User: The target is a bacterial DUF3892 domain-containing protein: MAIRITCINKDNGFHENPNLAITHLGWIGEDGNTGKSTRLEIYNWIKNKKGEAYVADIYGNRAKVITAETYNGTQYLKTEADHSTKNNLLSLPECN
The starting binder is a nanobody: DVQLVESGGGLVQPGGSLRLSCAASGFTFSINVYGWFRQAPGKEREFIGAIFSGDGSTFYAVSVKGRFTISRDNSKNTLYLQMNSLRPEDTAVYYCAATRFSTSSGSPYRYWGQGTLVTVSS
Where does it sit?

Model: It lies mainly across the target's strands. Framework Phe47 rests on target Asp31 and Gly32. In CDR2, Phe52 and Phe59 share target Ile28, while Ser57 and Thr58 hydrogen-bond to target Arg4. In CDR3, Phe101 covers target Cys7, Gly26, Thr34 and Lys36. Numbering is sequential along each chain, with no antibody scheme. Every structure and binding effect described here is computed, not measured.

User: With that as the baseline, what comes of changing the binder's phenylalanine 101 to isoleucine and serine 104 to tyrosine?

Model: This is expected to be a much weaker binder. No reliable complex emerges. Losing the broad ring at 101 may matter, as may adding bulk at 104, which has no stable contact beforehand; the trial cannot separate them.

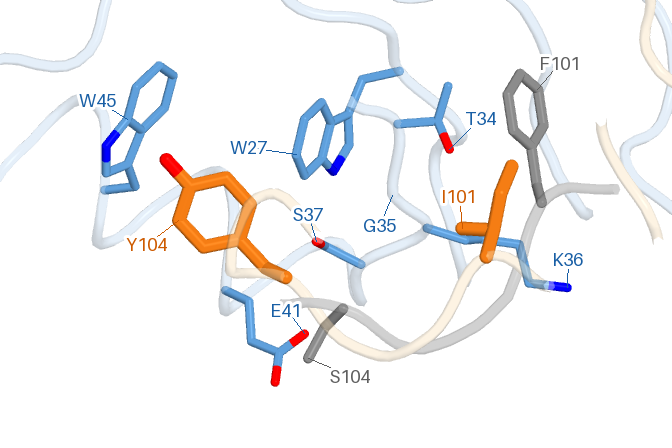
Phenylalanine 101 to isoleucine and serine 104 to tyrosine, with old side chains gray, new ones orange and target residues, including Trp27, Thr34 and Lys36, blue. Throughout, dashed lines are the polar contacts of just the one model drawn; only those that persist from model to model count as bonds in the text.

User: And tyrosine 109 to phenylalanine?

Model: The mutation is predicted to improve binding and enters the baseline. Without its hydroxyl, the ring gives up a hydrogen bond to the backbone of target Gly32 and settles against Ile28 and Thr34, whose methyl groups plausibly suit it. Binder Phe52 also gains contact with target Arg4.

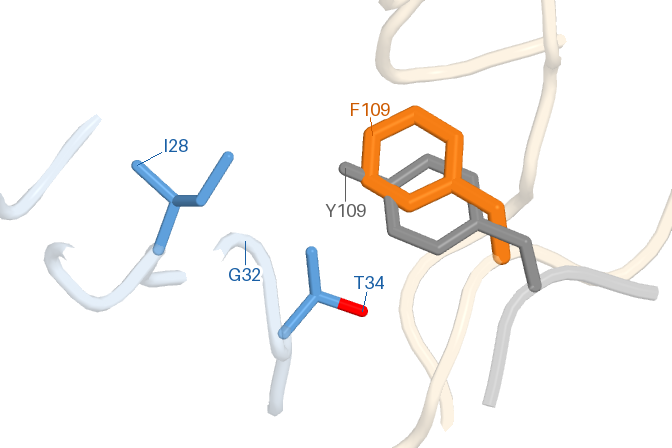
Tyrosine 109 to phenylalanine, beside target Ile28, Gly32 and Thr34.

User: What about phenylalanine 29 to serine?

Model: Predicted binding is essentially unchanged, so the baseline stays. Neither residue at this CDR1 position steadily touches the target. Binder Lys65 comes near the similarly charged target Arg62, without evident cost.

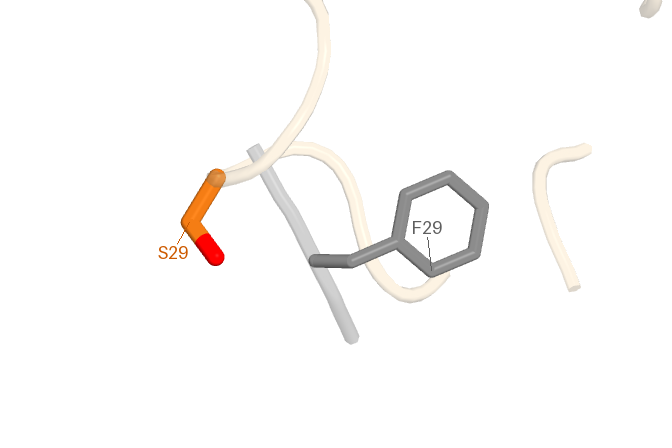
Phenylalanine 29 to serine, with the old binder overlaid on the new pose.

User: Glycine 54 to isoleucine, with serine 104 to alanine?

Model: The pair is predicted to impair binding severely. Ile54 in CDR2 presses on target Pro93, which glycine only grazes, while position 104 stays marginal. Binder Phe52 loses target Arg4 and binder Phe109 loses target Ile28, suggesting that the interface shifts at the expense of its aromatic contacts.

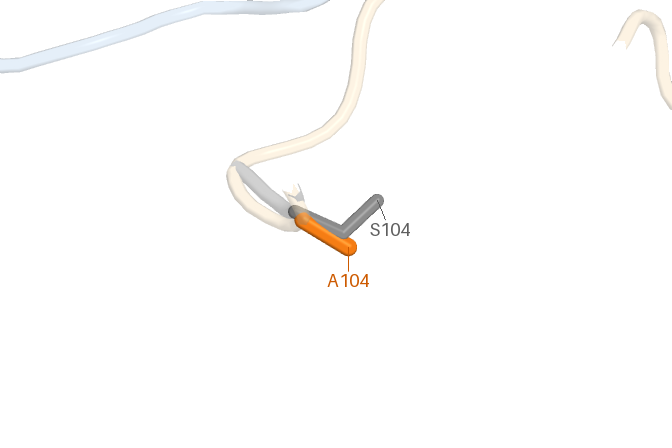
Serine 104 to alanine, with no target residue close enough to draw.

User: Valine 33 to lysine, with aspartate 55 to asparagine?

Model: A far weaker binder is expected. In the baseline, Val33 in CDR1 brushes target Thr34, and Asp55 in CDR2 brushes target Ile58 and Pro93. The variant cannot be placed with confidence, which such light contacts do not explain.

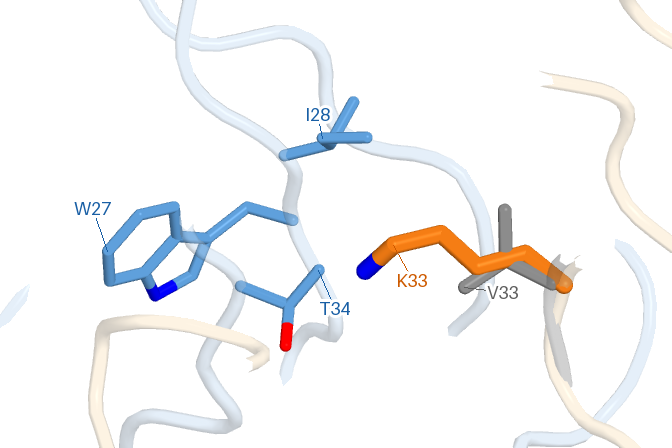
Valine 33 to lysine, overlaid on the earlier pose near target Trp27, Ile28 and Thr34.

User: How does phenylalanine 52 to glutamine fare?

Model: It is predicted to impair binding. The ring spans target Arg4, Thr6 and Ile28, whereas glutamine reaches only Thr6, hydrogen-bonding to its backbone and side chain. Binder Ser57 also loses target Ile58. The new bonds apparently do not repay the lost packing.

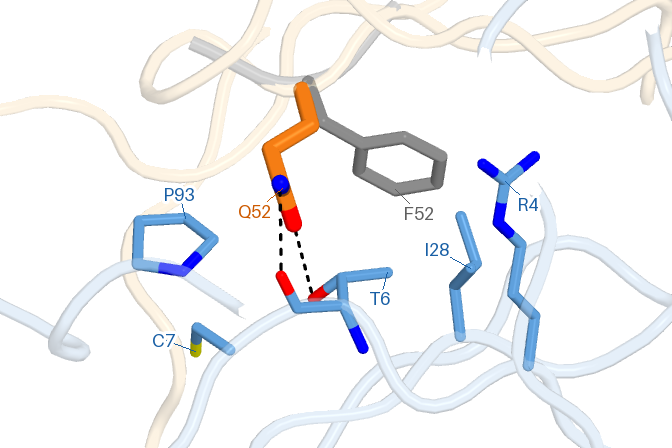
Phenylalanine 52 to glutamine, among target Arg4, Thr6 and Ile28.

User: Aspartate 55 to glycine, plus glycine 106 to isoleucine?

Model: That variant is expected to be a much weaker binder, and its placement is uncertain. Both original residues touch the target lightly, Gly106 in CDR3 lying by target Trp27, Asn33 and Thr34. A branched side chain might crowd that spot or strain the loop, though the mutation at 55 could contribute.

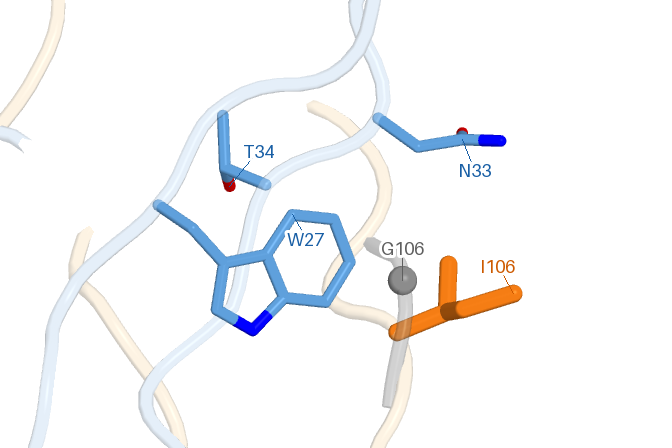
Glycine 106 to isoleucine, near target Trp27, Asn33 and Thr34.

User: What about glycine 54 to asparagine?

Model: A weaker binder is expected. Like isoleucine, asparagine leans on target Pro93 while binder Phe52 loses target Arg4; here binder Ser57 loses target Ile58 too. Glycine probably helps CDR2 seat itself by leaving this space empty.

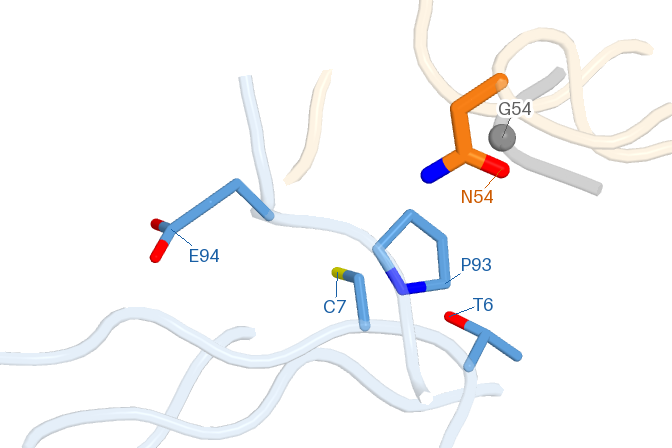
Glycine 54 to asparagine, near target Thr6, Pro93 and Glu94.

User: Asparagine 32 to aspartate, with serine 107 to lysine?

Model: Together they are predicted to improve binding, and both join the baseline. Asn32 in CDR1 only skims the target's C-terminus, but Asp32 hydrogen-bonds to the backbone and side chain of target Asn96, which binder Ser30 and Ile31 now engage too. Lys107 in CDR3 keeps serine's backbone bond to target Thr34. The contacts change around 32, but neither mutation is tested alone here.

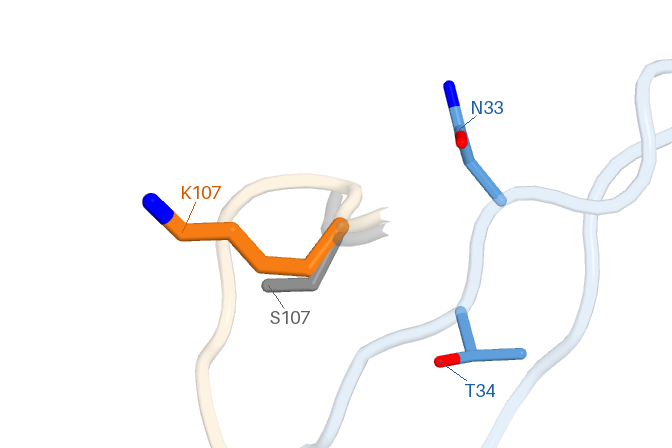
Serine 107 to lysine, beside target Asn33 and Thr34.

User: What does reverting phenylalanine 109 to tyrosine do?

Model: Predicted binding stays about level, and Phe109 remains. Tyrosine trades target Ile28 for contact with Thr34 and the hydrogen bond to Gly32. Binder Lys107 loses its backbone bond, while Asp32 gains packing against target Asn96. Phenylalanine's earlier advantage thus seems to depend on its surroundings.

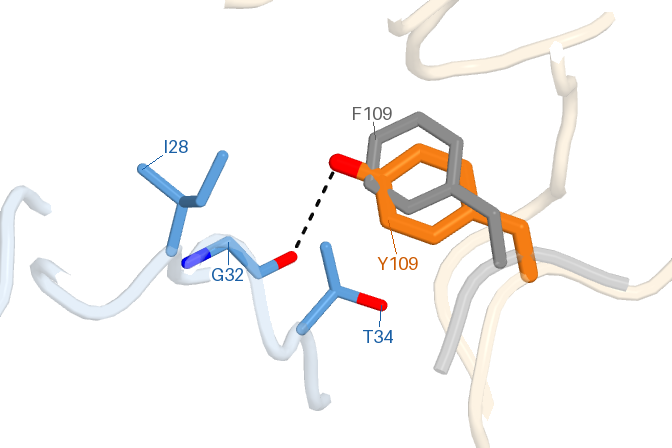
Phenylalanine 109 to tyrosine, beside target Ile28, Gly32 and Thr34.

User: Serine 104 to phenylalanine, with phenylalanine 109 to isoleucine?

Model: These are predicted to impair binding sharply. In this baseline, Ser104 pairs backbones with target Lys36 and touches Ser37, while Phe109 rests on target Ile28. Neither replacement holds a contact, and binder Lys107 loses its bond to target Thr34. CDR3 appears to loosen, despite a new bond from its Arg110 to target Gly32.

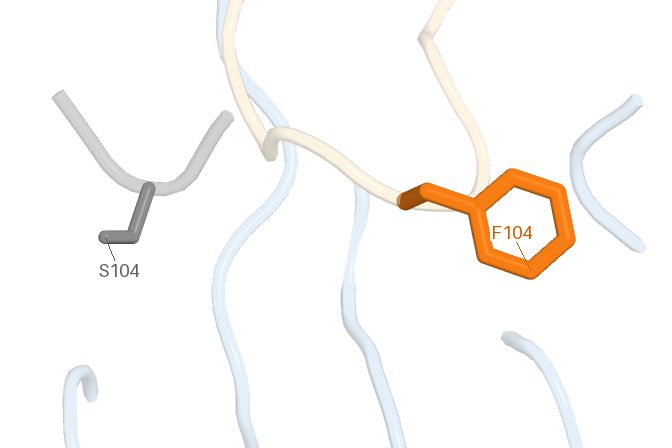
Serine 104 to phenylalanine, with the old binder overlaid on the new pose.

User: And threonine 103 to leucine?

Model: No real change in binding is predicted, so the baseline stands. This CDR3 position exchanges a backbone hydrogen bond with target Lys36 for packing against the same residue, apparently an even trade.

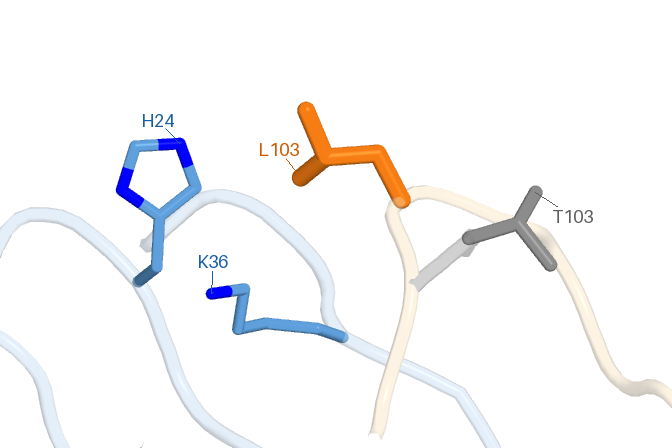
Threonine 103 to leucine, beside target His24 and Lys36.

User: Arginine 100 to isoleucine, with phenylalanine 109 to isoleucine?

Model: The result is expected to be a far weaker binder. Position 100 in CDR3 loses a faint touch on target Asn96, and 109 again leaves target Ile28. In both trials with Ile109, binder Phe101 loses target Trp27 and binder Lys107 its backbone bond. That suggests isoleucine cannot replace the flat ring, although it is never tried alone.

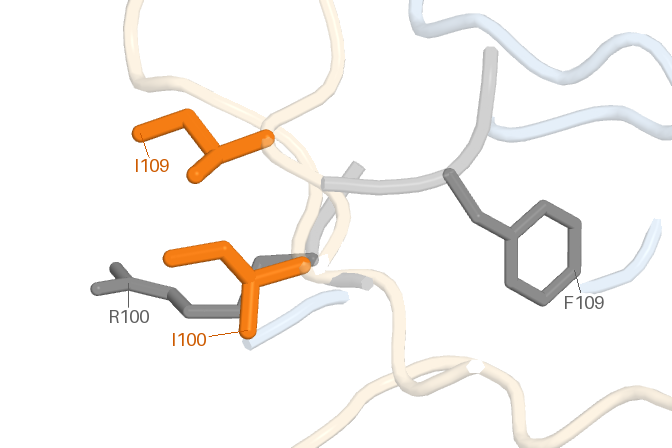
Arginine 100 to isoleucine and phenylalanine 109 to isoleucine, with the old binder overlaid on the new pose.

User: Isoleucine 31 to valine, with aspartate 32 to isoleucine?

Model: This combination is predicted to impair binding greatly, leaving no dependable arrangement of the two proteins. Both original residues hydrogen-bond to target Asn96. Valine could in principle keep the backbone bond at 31, but isoleucine has no polar group to replace the carboxylate, making 32 the likelier cause.

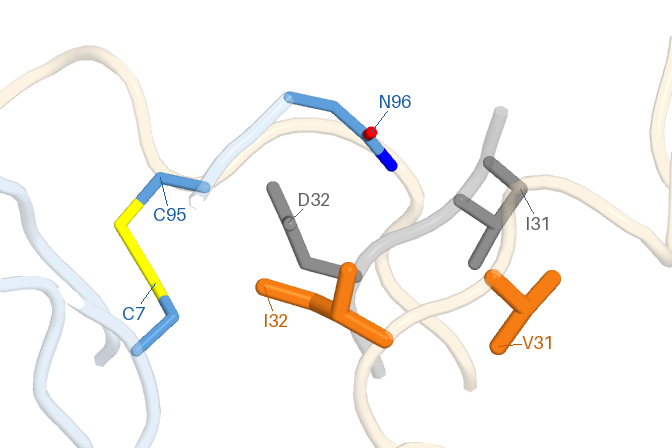
Isoleucine 31 to valine and aspartate 32 to isoleucine, near target Cys7, Cys95 and Asn96.

User: Phenylalanine 101 to tyrosine, with threonine 103 to leucine?

Model: This is expected to be a stronger binder and becomes the baseline. Tyr101 keeps the ring's contacts, adds target Gly35 and hydrogen-bonds to target Thr6, while Leu103 lies against target Lys36. Binder Thr99 and Ser104 pick up target Thr34, though Phe59 loses target Gly29. Since Leu103 alone makes little difference, tyrosine probably drives the gain, adding a polar bond without sacrificing packing.

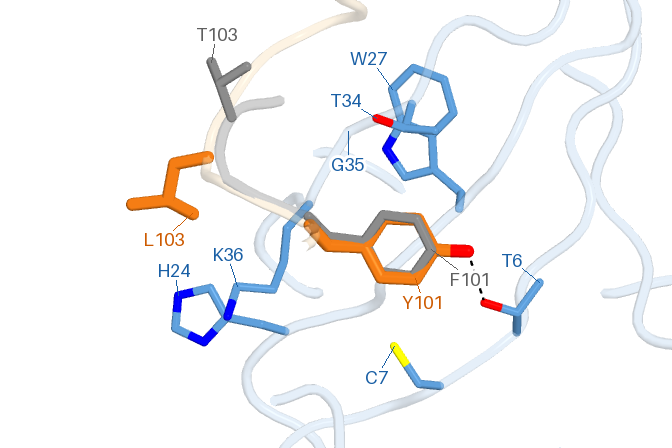
Phenylalanine 101 to tyrosine and threonine 103 to leucine, among target Thr6, Trp27, Thr34 and Lys36.

User: Valine 33 to methionine, with lysine 107 to glutamine?

Model: The mutations are predicted to impair binding heavily. Met33 reaches target Thr34, where valine only grazes Ile28, and Gln107 keeps the backbone pairing with Thr34 and adds a bond. However, binder Thr99 and Ser104 lose that residue, Ile31 loses its bond to target Asn96, and Lys65 nears target Arg62. The new contacts may displace more useful ones.

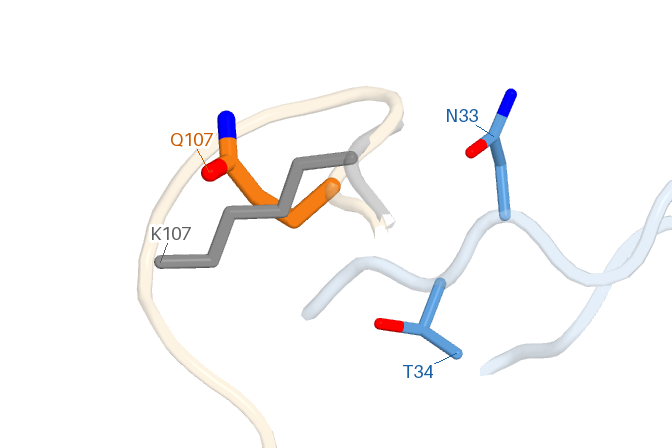
Lysine 107 to glutamine, beside target Asn33 and Thr34.

User: Aspartate 32 to asparagine, with glycine 106 to serine?

Model: A much weaker binder is expected, with no trustworthy pose. The pair removes the carboxylate holding target Asn96 and adds a side chain near target Trp27, Asn33 and Thr34. Earlier designs dock with Asn32, so position 106 may share responsibility.

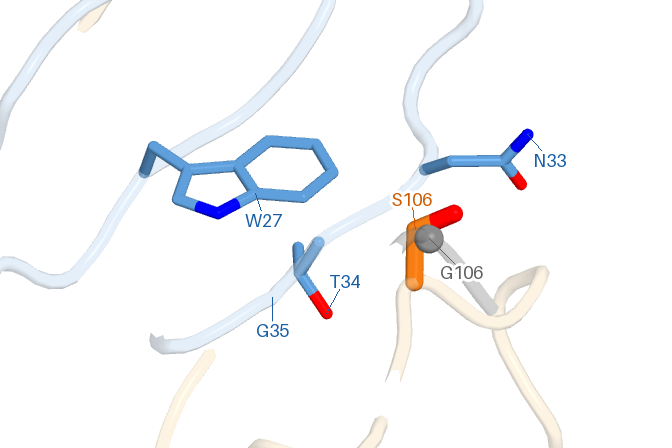
Glycine 106 to serine, near target Trp27, Asn33 and Thr34.

User: And aspartate 32 to threonine?

Model: This single mutation is predicted to impair binding drastically. Aspartate bonds to and packs against target Asn96, whereas the threonine variant finds no convincing placement. Being polar seems insufficient here; aspartate's reach, charge or unbranched beta carbon may be what counts.

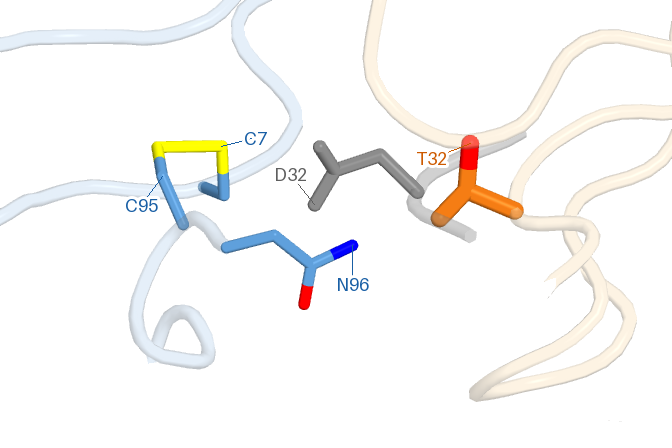
Aspartate 32 to threonine, near target Cys7, Cys95 and Asn96.

User: Which design is best overall?

Model: It carries asparagine 32 to aspartate, phenylalanine 101 to tyrosine, threonine 103 to leucine, serine 107 to lysine and tyrosine 109 to phenylalanine. Its interface is confidently modelled, and it is expected to be a far stronger binder than the starting nanobody.

Its sequence is: DVQLVESGGGLVQPGGSLRLSCAASGFTFSIDVYGWFRQAPGKEREFIGAIFSGDGSTFYAVSVKGRFTISRDNSKNTLYLQMNSLRPEDTAVYYCAATRYSLSSGKPFRYWGQGTLVTVSS

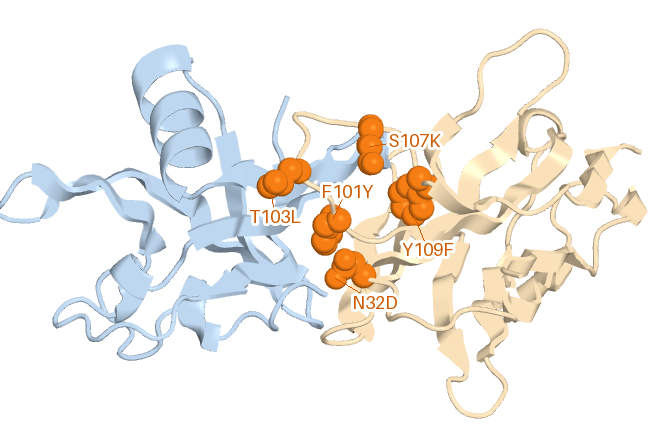
The final complex, with the target pale blue, the binder pale orange and side chains that differ from the start as orange spheres.

User: What does this target want from a binder?

Model: The predictions favor aromatic rings across its strands: Phe52 over target Arg4, Thr6 and Ile28, Tyr101 with its bond to target Thr6, and phenylalanine at 109, where tyrosine can also serve. They also favor aspartate at 32 to hold target Asn96, and a CDR3 backbone paired with target Thr34 and Lys36 through binder positions 102, 104 and 107. Positions 29 and 103 tolerate the replacements tried.

They argue against removing those rings, putting threonine or isoleucine at 32, or enlarging Gly54. Keeping Val33, Ser104 and Gly106 also looks prudent, though that evidence comes only from paired mutations. Throughout, a new contact is worth judging by what the rest of the interface loses to make room for it.